Mutations at the interface of a nanobody designed against a DUF2141 protein

The starting design is a 118-residue nanobody (VHH) that sits against loops of a DUF2141 domain-containing protein from Putridiphycobacter roseus. Every structure and every effect on binding described here is predicted by computation rather than measured.

Target sequence: MSLSFGQLKGEIATDKRPLLQPFDFEIVGSKNAILVFNITVNEKGDVVTCELDKMATTGYSTPNMVKGKNKIKAELKFVADTMYPQFHRGTVTITVQKAD

Starting nanobody sequence: QVKLEESGGGLVQAGGSLRLSCAASGRTFSIYFMGWFRQTPGKERELVAAIRWDSGSTHYADSVKGRFTISRDNAKSTVYLQMNSLKPEDTAVYYCAALLEDDPYLYWGPGTQVTVSS

In silico complex, binder last:
Amino acid sequence: MSLSFGQLKGEIATDKRPLLQPFDFEIVGSKNAILVFNITVNEKGDVVTCELDKMATTGYSTPNMVKGKNKIKAELKFVADTMYPQFHRGTVTITVQKAD
Amino acid sequence: QVKLEESGGGLVQAGGSLRLSCAASGRTFSIYFMGWFRQTPGKERELVAAIRWDSGSTHYADSVKGRFTISRDNAKSTVYLQMNSLKPEDTAVYYCAALLEDDPYLYWGPGTQVTVSS
């Protein structure tokens, strides 16, 4: 099933900056949650800042936040090009599904 | 789902030209842009050129501006890359890529080798 741009918002989404590799916006965690992270991406396509947006997040827990943040830093990668800003901003929404 | 197939790669002397083609099949009605990336060993794929499917607006990496021209044939769901004044540093595997309107993930072709000898 194709991923939608709805999990990505901000300048990155408006500019339709593509992902360089697949990214799963869902994780399994300790409780159901919707985690929203503010990110910046450099010209090389790497996420260089990643901070939770507490106002937009529901169902927060520290384990879920750490898991989501680490996944973003390890796996989220965008196309590199000088047409994109040096500090390309957006948000990433991670859905956490409680394990049964 | 979109399937991409490249052709036109090969060996060419510096200063020469090649034309790459990429045919798309499947759900081509949703294409936002198509383009070309290239990759050398040990490096990440880099964008070379892209064309907006509806408007025909083009974008080029600085390293190829003035030498490469991207074009499209919407009726054939095909994108072309005309590569002129080739240099040894243009040697790479060239990948066709497509971005669909509703999917932030690029669809990739299998790649075609371009080798520019001095």

Residues are numbered sequentially along each chain, not by an antibody scheme. In the nanobody's CDR3, Pro104 nestles among target Ser4, Phe5, Leu8 and Leu19, and its backbone hydrogen-bonds to that of Leu19. In the same loop, Leu99 meets target Lys16 and Pro18, Asp103 hydrogen-bonds to target Ser2, and Tyr105 and Leu106 rest on target Pro22 and Pro18, respectively. From CDR1, Tyr32 lies against target Lys16 and Phe33 against target Pro18. From CDR2, His59 hydrogen-bonds to target Asp81 and touches Met83. The framework also takes part: Phe37, Leu47 and Trp108 contact target Val79, Asp81 and Leu20, respectively, and Glu44 forms a salt bridge with target Lys77.

Each design is made from the running best, initially the starting design, and is compared with it.

Design 1. The mutation His59Gln replaces the CDR2 histidine that hydrogen-bonds to target Asp81 and lies against Met83. The design ranks far lower and is set aside. It cannot be placed on the target with confidence, so its contacts are unknown. Glutamine can also donate a hydrogen bond, which suggests that the shape of the histidine ring, or the exact position of its donor, matters here.

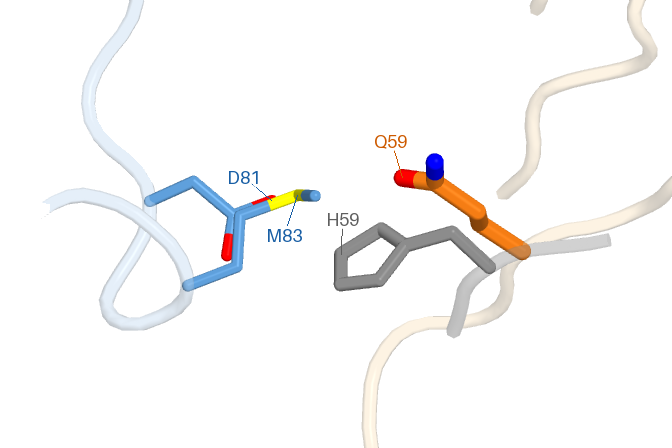
His59Gln beside target Asp81 and Met83, with the old side chain in gray, the new one in orange and target residues in blue. These views use one predicted model apiece and draw its polar contacts as dashes; the text counts only contacts that most of the models share.

Design 2. Asp102Gly, Tyr105Ser and Leu106Tyr are made together in CDR3. Asp102 only grazes target Leu3, Ser4 and Phe5, while Tyr105 rests on target Pro22 and Leu106 on target Pro18. This combination is predicted to bind far more weakly, and no reliable pose emerges. Glycine may loosen the loop, or tyrosine may be too bulky beside Pro18, but the effects cannot be separated.

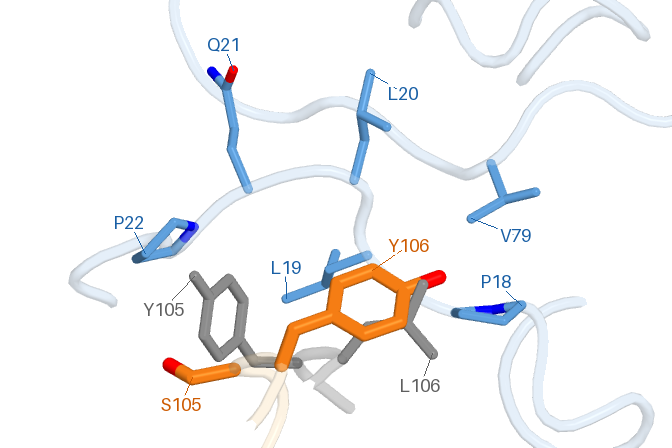
Leu106Tyr and Tyr105Ser with the target stretch from Pro18 to Pro22 and target Val79.

Design 3. His59Phe puts a nonpolar ring in place of the one that engages target Asp81 and Met83. It comes out far behind in the prediction, with its placement uncertain. Phenylalanine is flat and aromatic but has no side-chain donor for the aspartate. Taken with design 1, this suggests that the site favors a compact ring and a hydrogen bond together.

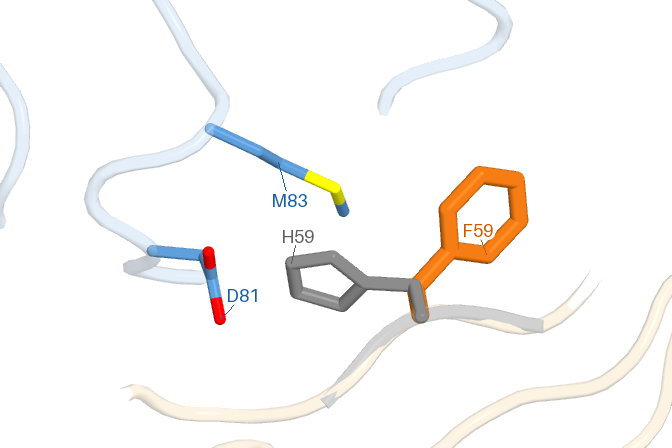
His59Phe laid onto the earlier design's pose, with target Asp81 and Met83.

Design 4. This design combines Asp103Ser, Pro104Ile and Leu106Phe. The old residues supply, in order, the hydrogen bond to target Ser2, the fit among target Ser4, Phe5, Leu8 and Leu19, and a contact with target Pro18. It ranks far below the running best and yields no dependable complex. Losing the proline is a plausible cause, since its ring may hold the backbone in position to bond with Leu19, although either accompanying mutation could contribute.

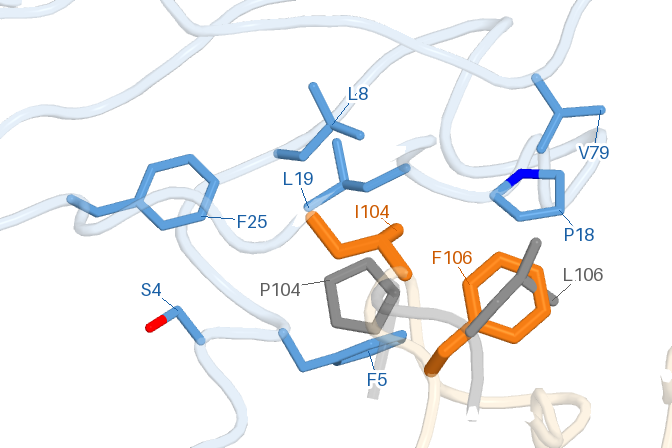
Pro104Ile and Leu106Phe among target residues including Phe5, Leu8, Pro18 and Leu19.

Design 5. Tyr32Phe, His59Thr and Asp103Asn alter one residue in each CDR, at the contacts with target Lys16, with Asp81 and Met83, and with Ser2, respectively. Predicted binding is far weaker, and the new contacts cannot be assigned. The changes at 32 and 103 largely preserve shape, whereas threonine is shorter than histidine and may not reach Asp81. That reading agrees with designs 1 and 3, though His59Thr is not tested alone.

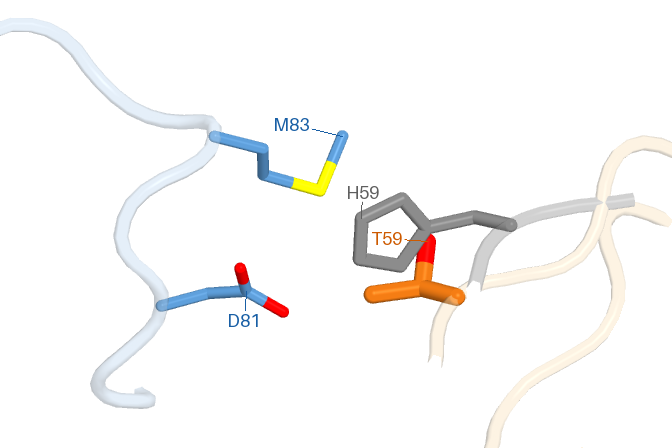
His59Thr next to target Asp81 and Met83.

Design 6. The mutations are Phe33Ile, Glu101Arg and Leu106Asn. Phe33 and Leu106 both lie against target Pro18, and Glu101 makes only glancing contact with target Phe5 and Lys16. The design falls far behind in the prediction and has no well-defined position on the target. Arginine could be repelled by Lys16, and polar asparagine is probably a poor substitute for leucine against a proline ring.

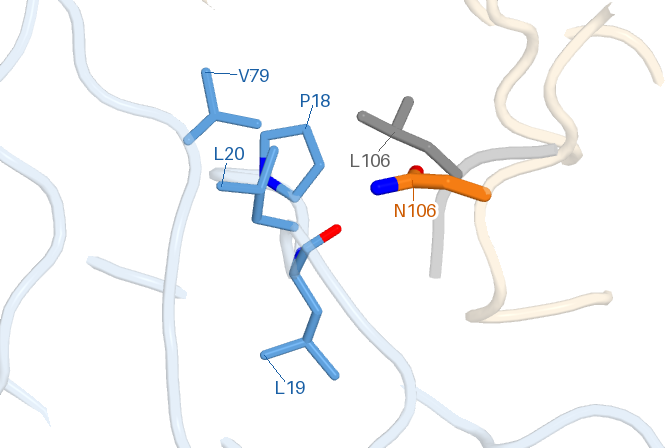
Leu106Asn superimposed on the earlier design's pose, with target Pro18, Leu19, Leu20 and Val79.

Design 7. Glu101Val exchanges the acidic residue at the fringe of target Phe5 and Lys16 for a small, branched, nonpolar one. The design ranks higher and becomes the running best. Val101 now hydrogen-bonds to Lys16 through its backbone, so the side chain may act indirectly, by favoring a suitable loop conformation. Neighboring contacts shift too: binder Tyr105 now lies against target Leu19, Pro22 and Phe23 and bonds to the Phe23 backbone, while binder Asp103 gives up its bond to target Ser2.

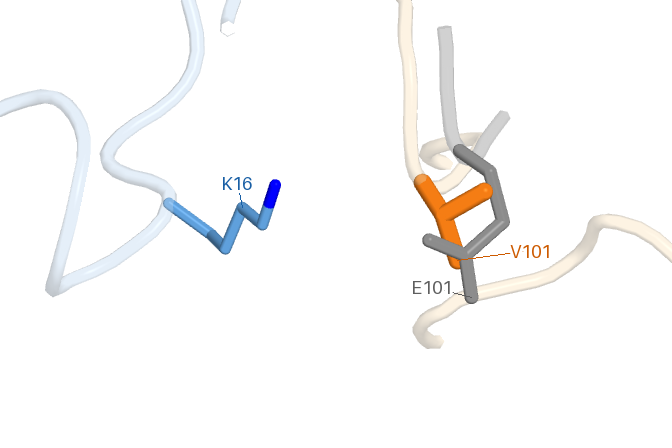
Glu101Val beside target Lys16.

Design 8. With Val101 carried forward, Tyr105Asp replaces the ring that spans target Leu19, Pro22 and Phe23 with a short acidic group. The nanobody is predicted to bind far more weakly, and no trustworthy pose is found. Lost ring contacts may play a part, but the added charge may matter more, since a carboxylate is costly to bury against a largely nonpolar patch and target Asp24 is nearby.

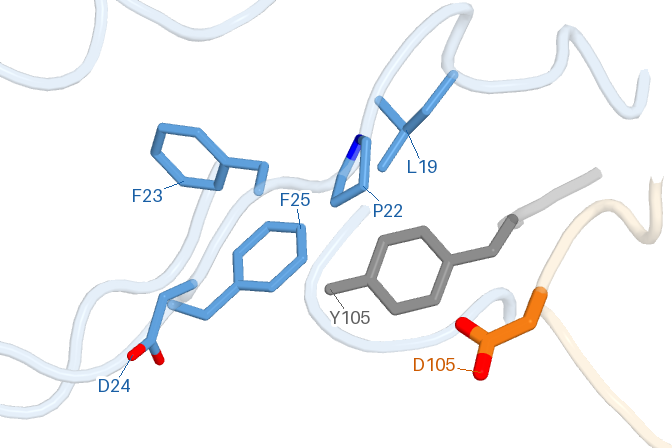
Tyr105Asp laid onto the earlier design's pose, with target Leu19 and Pro22 through Phe25.

Design 9. Asp102Leu changes a CDR3 residue that has no consistent contact with the target in the running best. The design ranks far lower, and its binding mode is unresolved. Direct contacts do not explain the result. Aspartate often stabilizes turns, so it may help shape the loop, or its charge may suit the neighborhood of target Lys16.

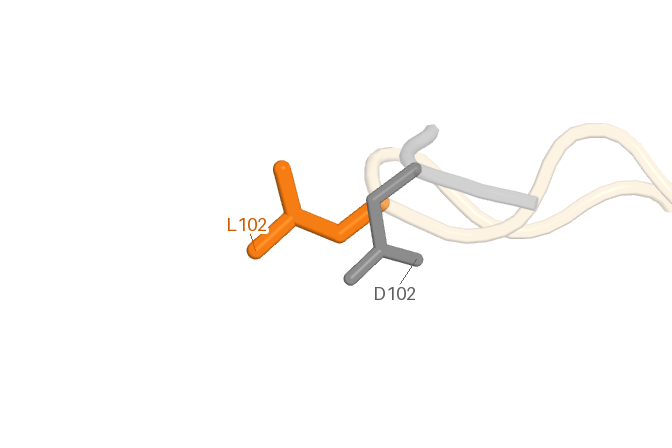
Asp102Leu overlaid on the earlier design's pose, with no target residue close enough to be drawn.

Design 10. Phe33Tyr, Leu100Phe and Pro104Phe each introduce a larger side chain. Phe33 touches target Pro18, Leu100 just brushes target Phe5, and Pro104 sits among target Phe5, Leu8 and Leu19 with its backbone bonded to Leu19. The prediction puts this design far behind, without a credible docked structure. As in design 4, replacing the proline may both relax the loop and crowd a close-fitting site, but its share of the loss is unknown.

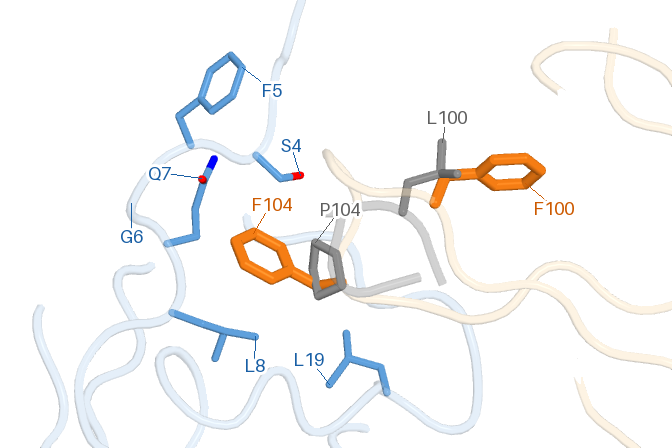
Pro104Phe and Leu100Phe with target Ser4 through Leu8 and Leu19.

Design 11. Phe33Leu and Leu106Ile reshape two side chains that meet target Pro18, and Leu100Phe enlarges one at the edge of target Phe5. The result ranks far below the running best, and its interface cannot be described reliably. All three positions stay hydrophobic, so nonpolar character alone appears insufficient. Isoleucine branches closer to the backbone than leucine and may fit poorly at 106, while Phe100, shared with design 10, is also a possible cause.

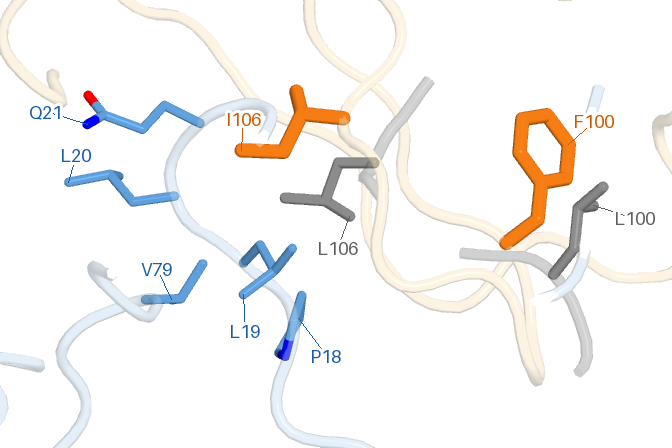
Leu106Ile and Leu100Phe with target Pro18 through Gln21 and Val79.

Design 12. Phe33Leu, His59Asn and Tyr105Val remove three rings, which contact target Pro18, target Asp81 and Met83, and the target patch of Leu19, Pro22 and Phe23, respectively. Binding is predicted to be far weaker, and the nanobody finds no convincing position. Asparagine can mimic one of histidine's nitrogens but not its ring, so the outcome fits the earlier mutations at 59, without clearing the other two changes.

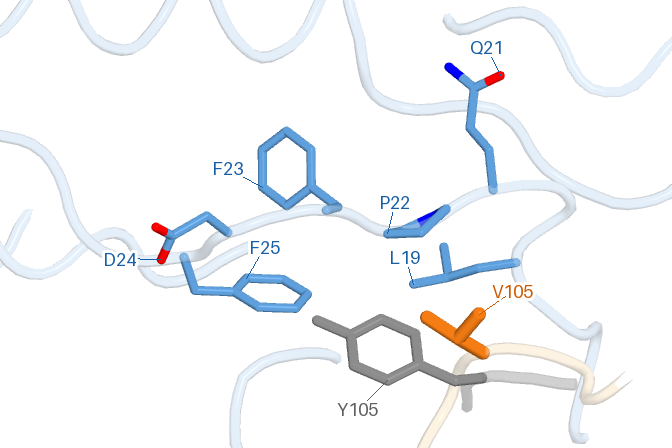
Tyr105Val beside target Leu19 and Gln21 through Phe25.

Design 13. Tyr32Leu replaces the CDR1 ring that lies against target Lys16. The design comes out far behind in the prediction, with a pose too uncertain to interpret. An aromatic face can support the long lysine side chain and interact favorably with its positive charge. Leucine lacks such a face, which may explain the loss.

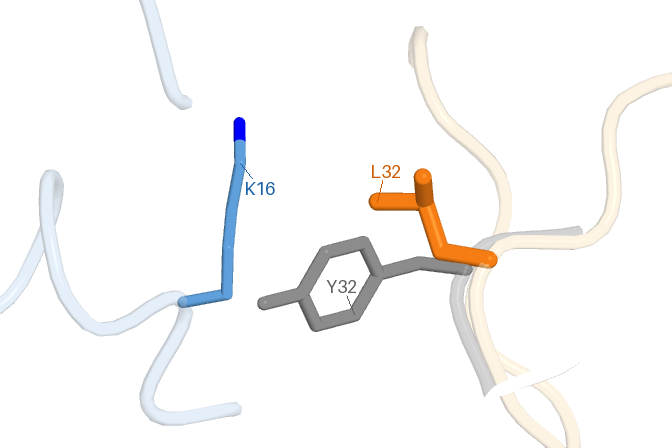
Tyr32Leu placed on the earlier design's pose, next to target Lys16.

Design 14. Leu99Gln, Asp103Val and Tyr105Asn are combined in CDR3. In the running best, Leu99 contacts target Phe5, Lys16 and Pro18, Asp103 grazes Phe5, and Tyr105 covers target Leu19, Pro22 and Phe23. The design is predicted to bind more tightly, and all three mutations pass into the new running best. Gln99 stays against Pro18 and adds a hydrogen bond to the Lys16 backbone, Val103 remains marginal, and Asn105 only skims Leu19 and Pro22. The new hydrogen bond is a plausible source of the gain, though no design isolates it. The tyrosine's contacts are dispensable in this setting, which points toward charge as the problem in design 8.

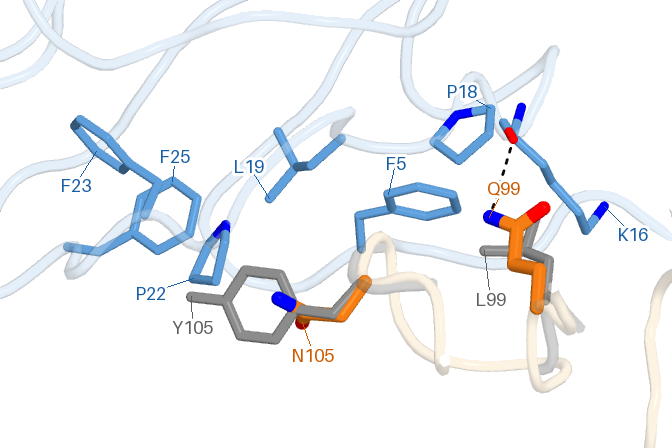
Tyr105Asn and Leu99Gln with target residues including Lys16, Pro18, Leu19, Pro22 and Phe23.

Design 15. The mutations are Tyr32Ile, Phe33Ile and Val101Pro. Tyr32 rests on target Lys16 and Phe33 on target Pro18, while Val101 by now touches Lys16 only lightly. The design ranks far lower and gives no secure pose. Loss of the ring at 32 could be enough, judging from design 13, and proline may also restrict the CDR3 backbone unfavorably.

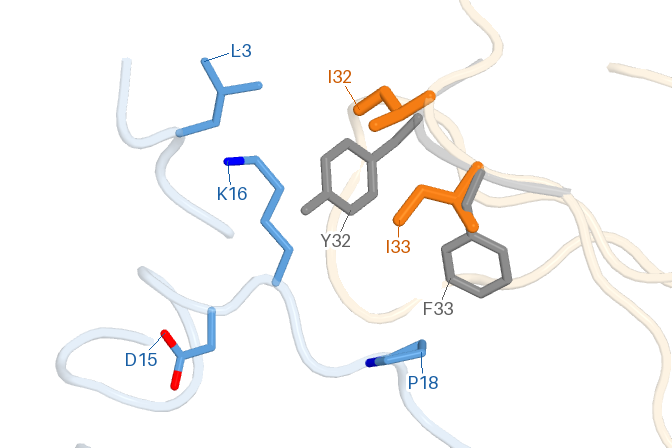
Tyr32Ile and Phe33Ile laid onto the earlier design's pose, with target Leu3, Asp15, Lys16 and Pro18.

Design 16. Asp102Tyr, Asn105Ser and Leu106Ile are made together. Asp102 has faint contact with target Leu3, Ser4 and Phe5, as Asn105 does with target Leu19 and Pro22, and Leu106 lies against target Pro18. The design comes out behind in the prediction and is not kept. The nanobody adopts a different pose, with Tyr102 against target Ser4, Ser105 against target Glu26, and Ile106 against target Pro22 and Asp24, its backbone hydrogen-bonded to Asp24. Residue 106 has thus left Pro18, and the new contacts apparently do not make up for the arrangement they replace.

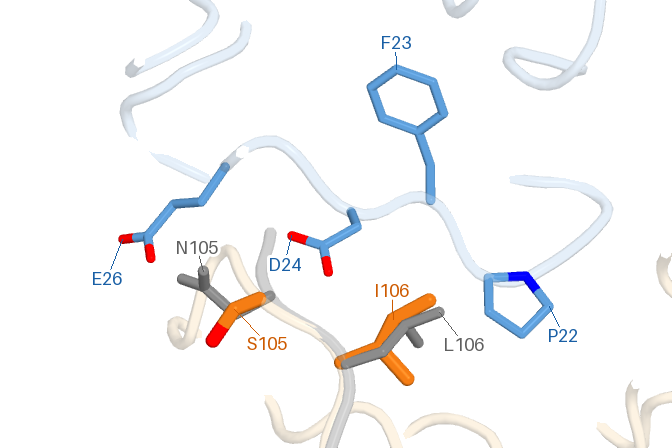
Leu106Ile and Asn105Ser with target Pro22, Phe23, Asp24 and Glu26, the old binder laid onto the new pose.

Design 17. Phe33Met and Tyr107Phe accompany Val103Asp, which restores the starting residue. Phe33 contacts target Pro18, Val103 brushes target Phe5, and Tyr107 has no persistent partner on the target. The design ranks higher and becomes the running best. Neither Met33 nor Phe107 contacts the target consistently, and Asp103 is as peripheral as the valine was, so these contacts do not account for the gain. The effect may be indirect: binder Asp102 now forms a salt bridge with target Lys16 and rests on target Ser4, suggesting that CDR3 has settled differently.

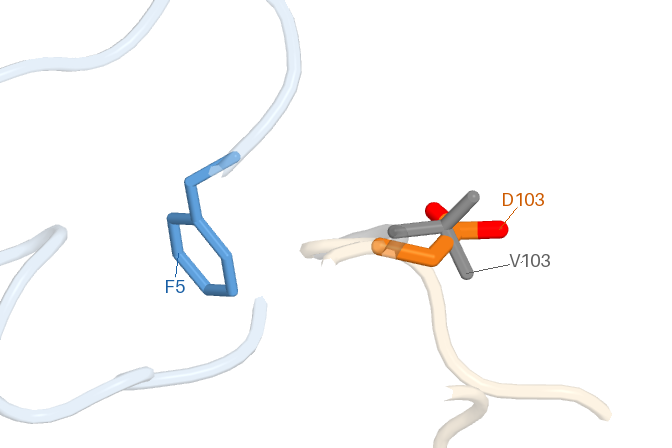
Val103Asp beside target Phe5.

Design 17 is the best overall. It ranks far higher than the starting design, and its interface is predicted with confidence. It differs from the start by Phe33Met, Leu99Gln, Glu101Val, Tyr105Asn and Tyr107Phe.

Final nanobody sequence: QVKLEESGGGLVQAGGSLRLSCAASGRTFSIYMMGWFRQTPGKERELVAAIRWDSGSTHYADSVKGRFTISRDNAKSTVYLQMNSLKPEDTAVYYCAAQLVDDPNLFWGPGTQVTVSS

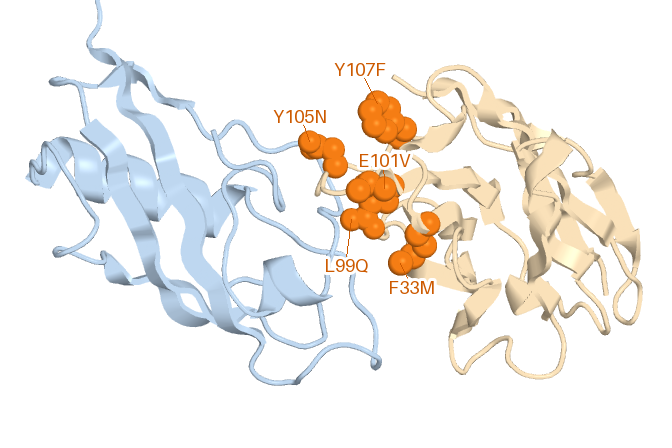
The whole final complex, with the target in pale blue, the nanobody in pale orange and the side chains that differ from the start as orange spheres.

The predictions favor a binder that fits nonpolar side chains closely against the target's loops and offers polar partners to target Lys16 and Asp81. In CDR3, this means a proline at 104, seated among target Phe5, Gly6, Leu8 and Leu19 with a backbone hydrogen bond to Leu19, and a leucine at 106 against target Pro18. Every design that replaces either ranks lower, although always alongside other mutations. Around target Lys16, the preferred binder residues are an aromatic tyrosine at 32, a glutamine at 99 that bonds to the lysine's backbone, and an aspartate at 102 that pairs with its charge. Valine is preferred to glutamate at 101. Target Asp81 and Met83 are best matched by histidine at 59, which provides both a ring and a donor. Framework Phe37, Glu44 and Leu47 complete the interface at target Val79, Lys77 and Asp81, though no design tests them.

The predictions disfavor glutamine or phenylalanine at binder position 59, leucine at 32 or 102, and aspartate at 105, each of which is very costly alone. The rings at 33 and 105, by contrast, can give way to methionine and neutral asparagine in suitable combinations. Visible contact is therefore an incomplete guide against this target, and the predictions appear to reward the shape of CDR3 as well as the surface it covers.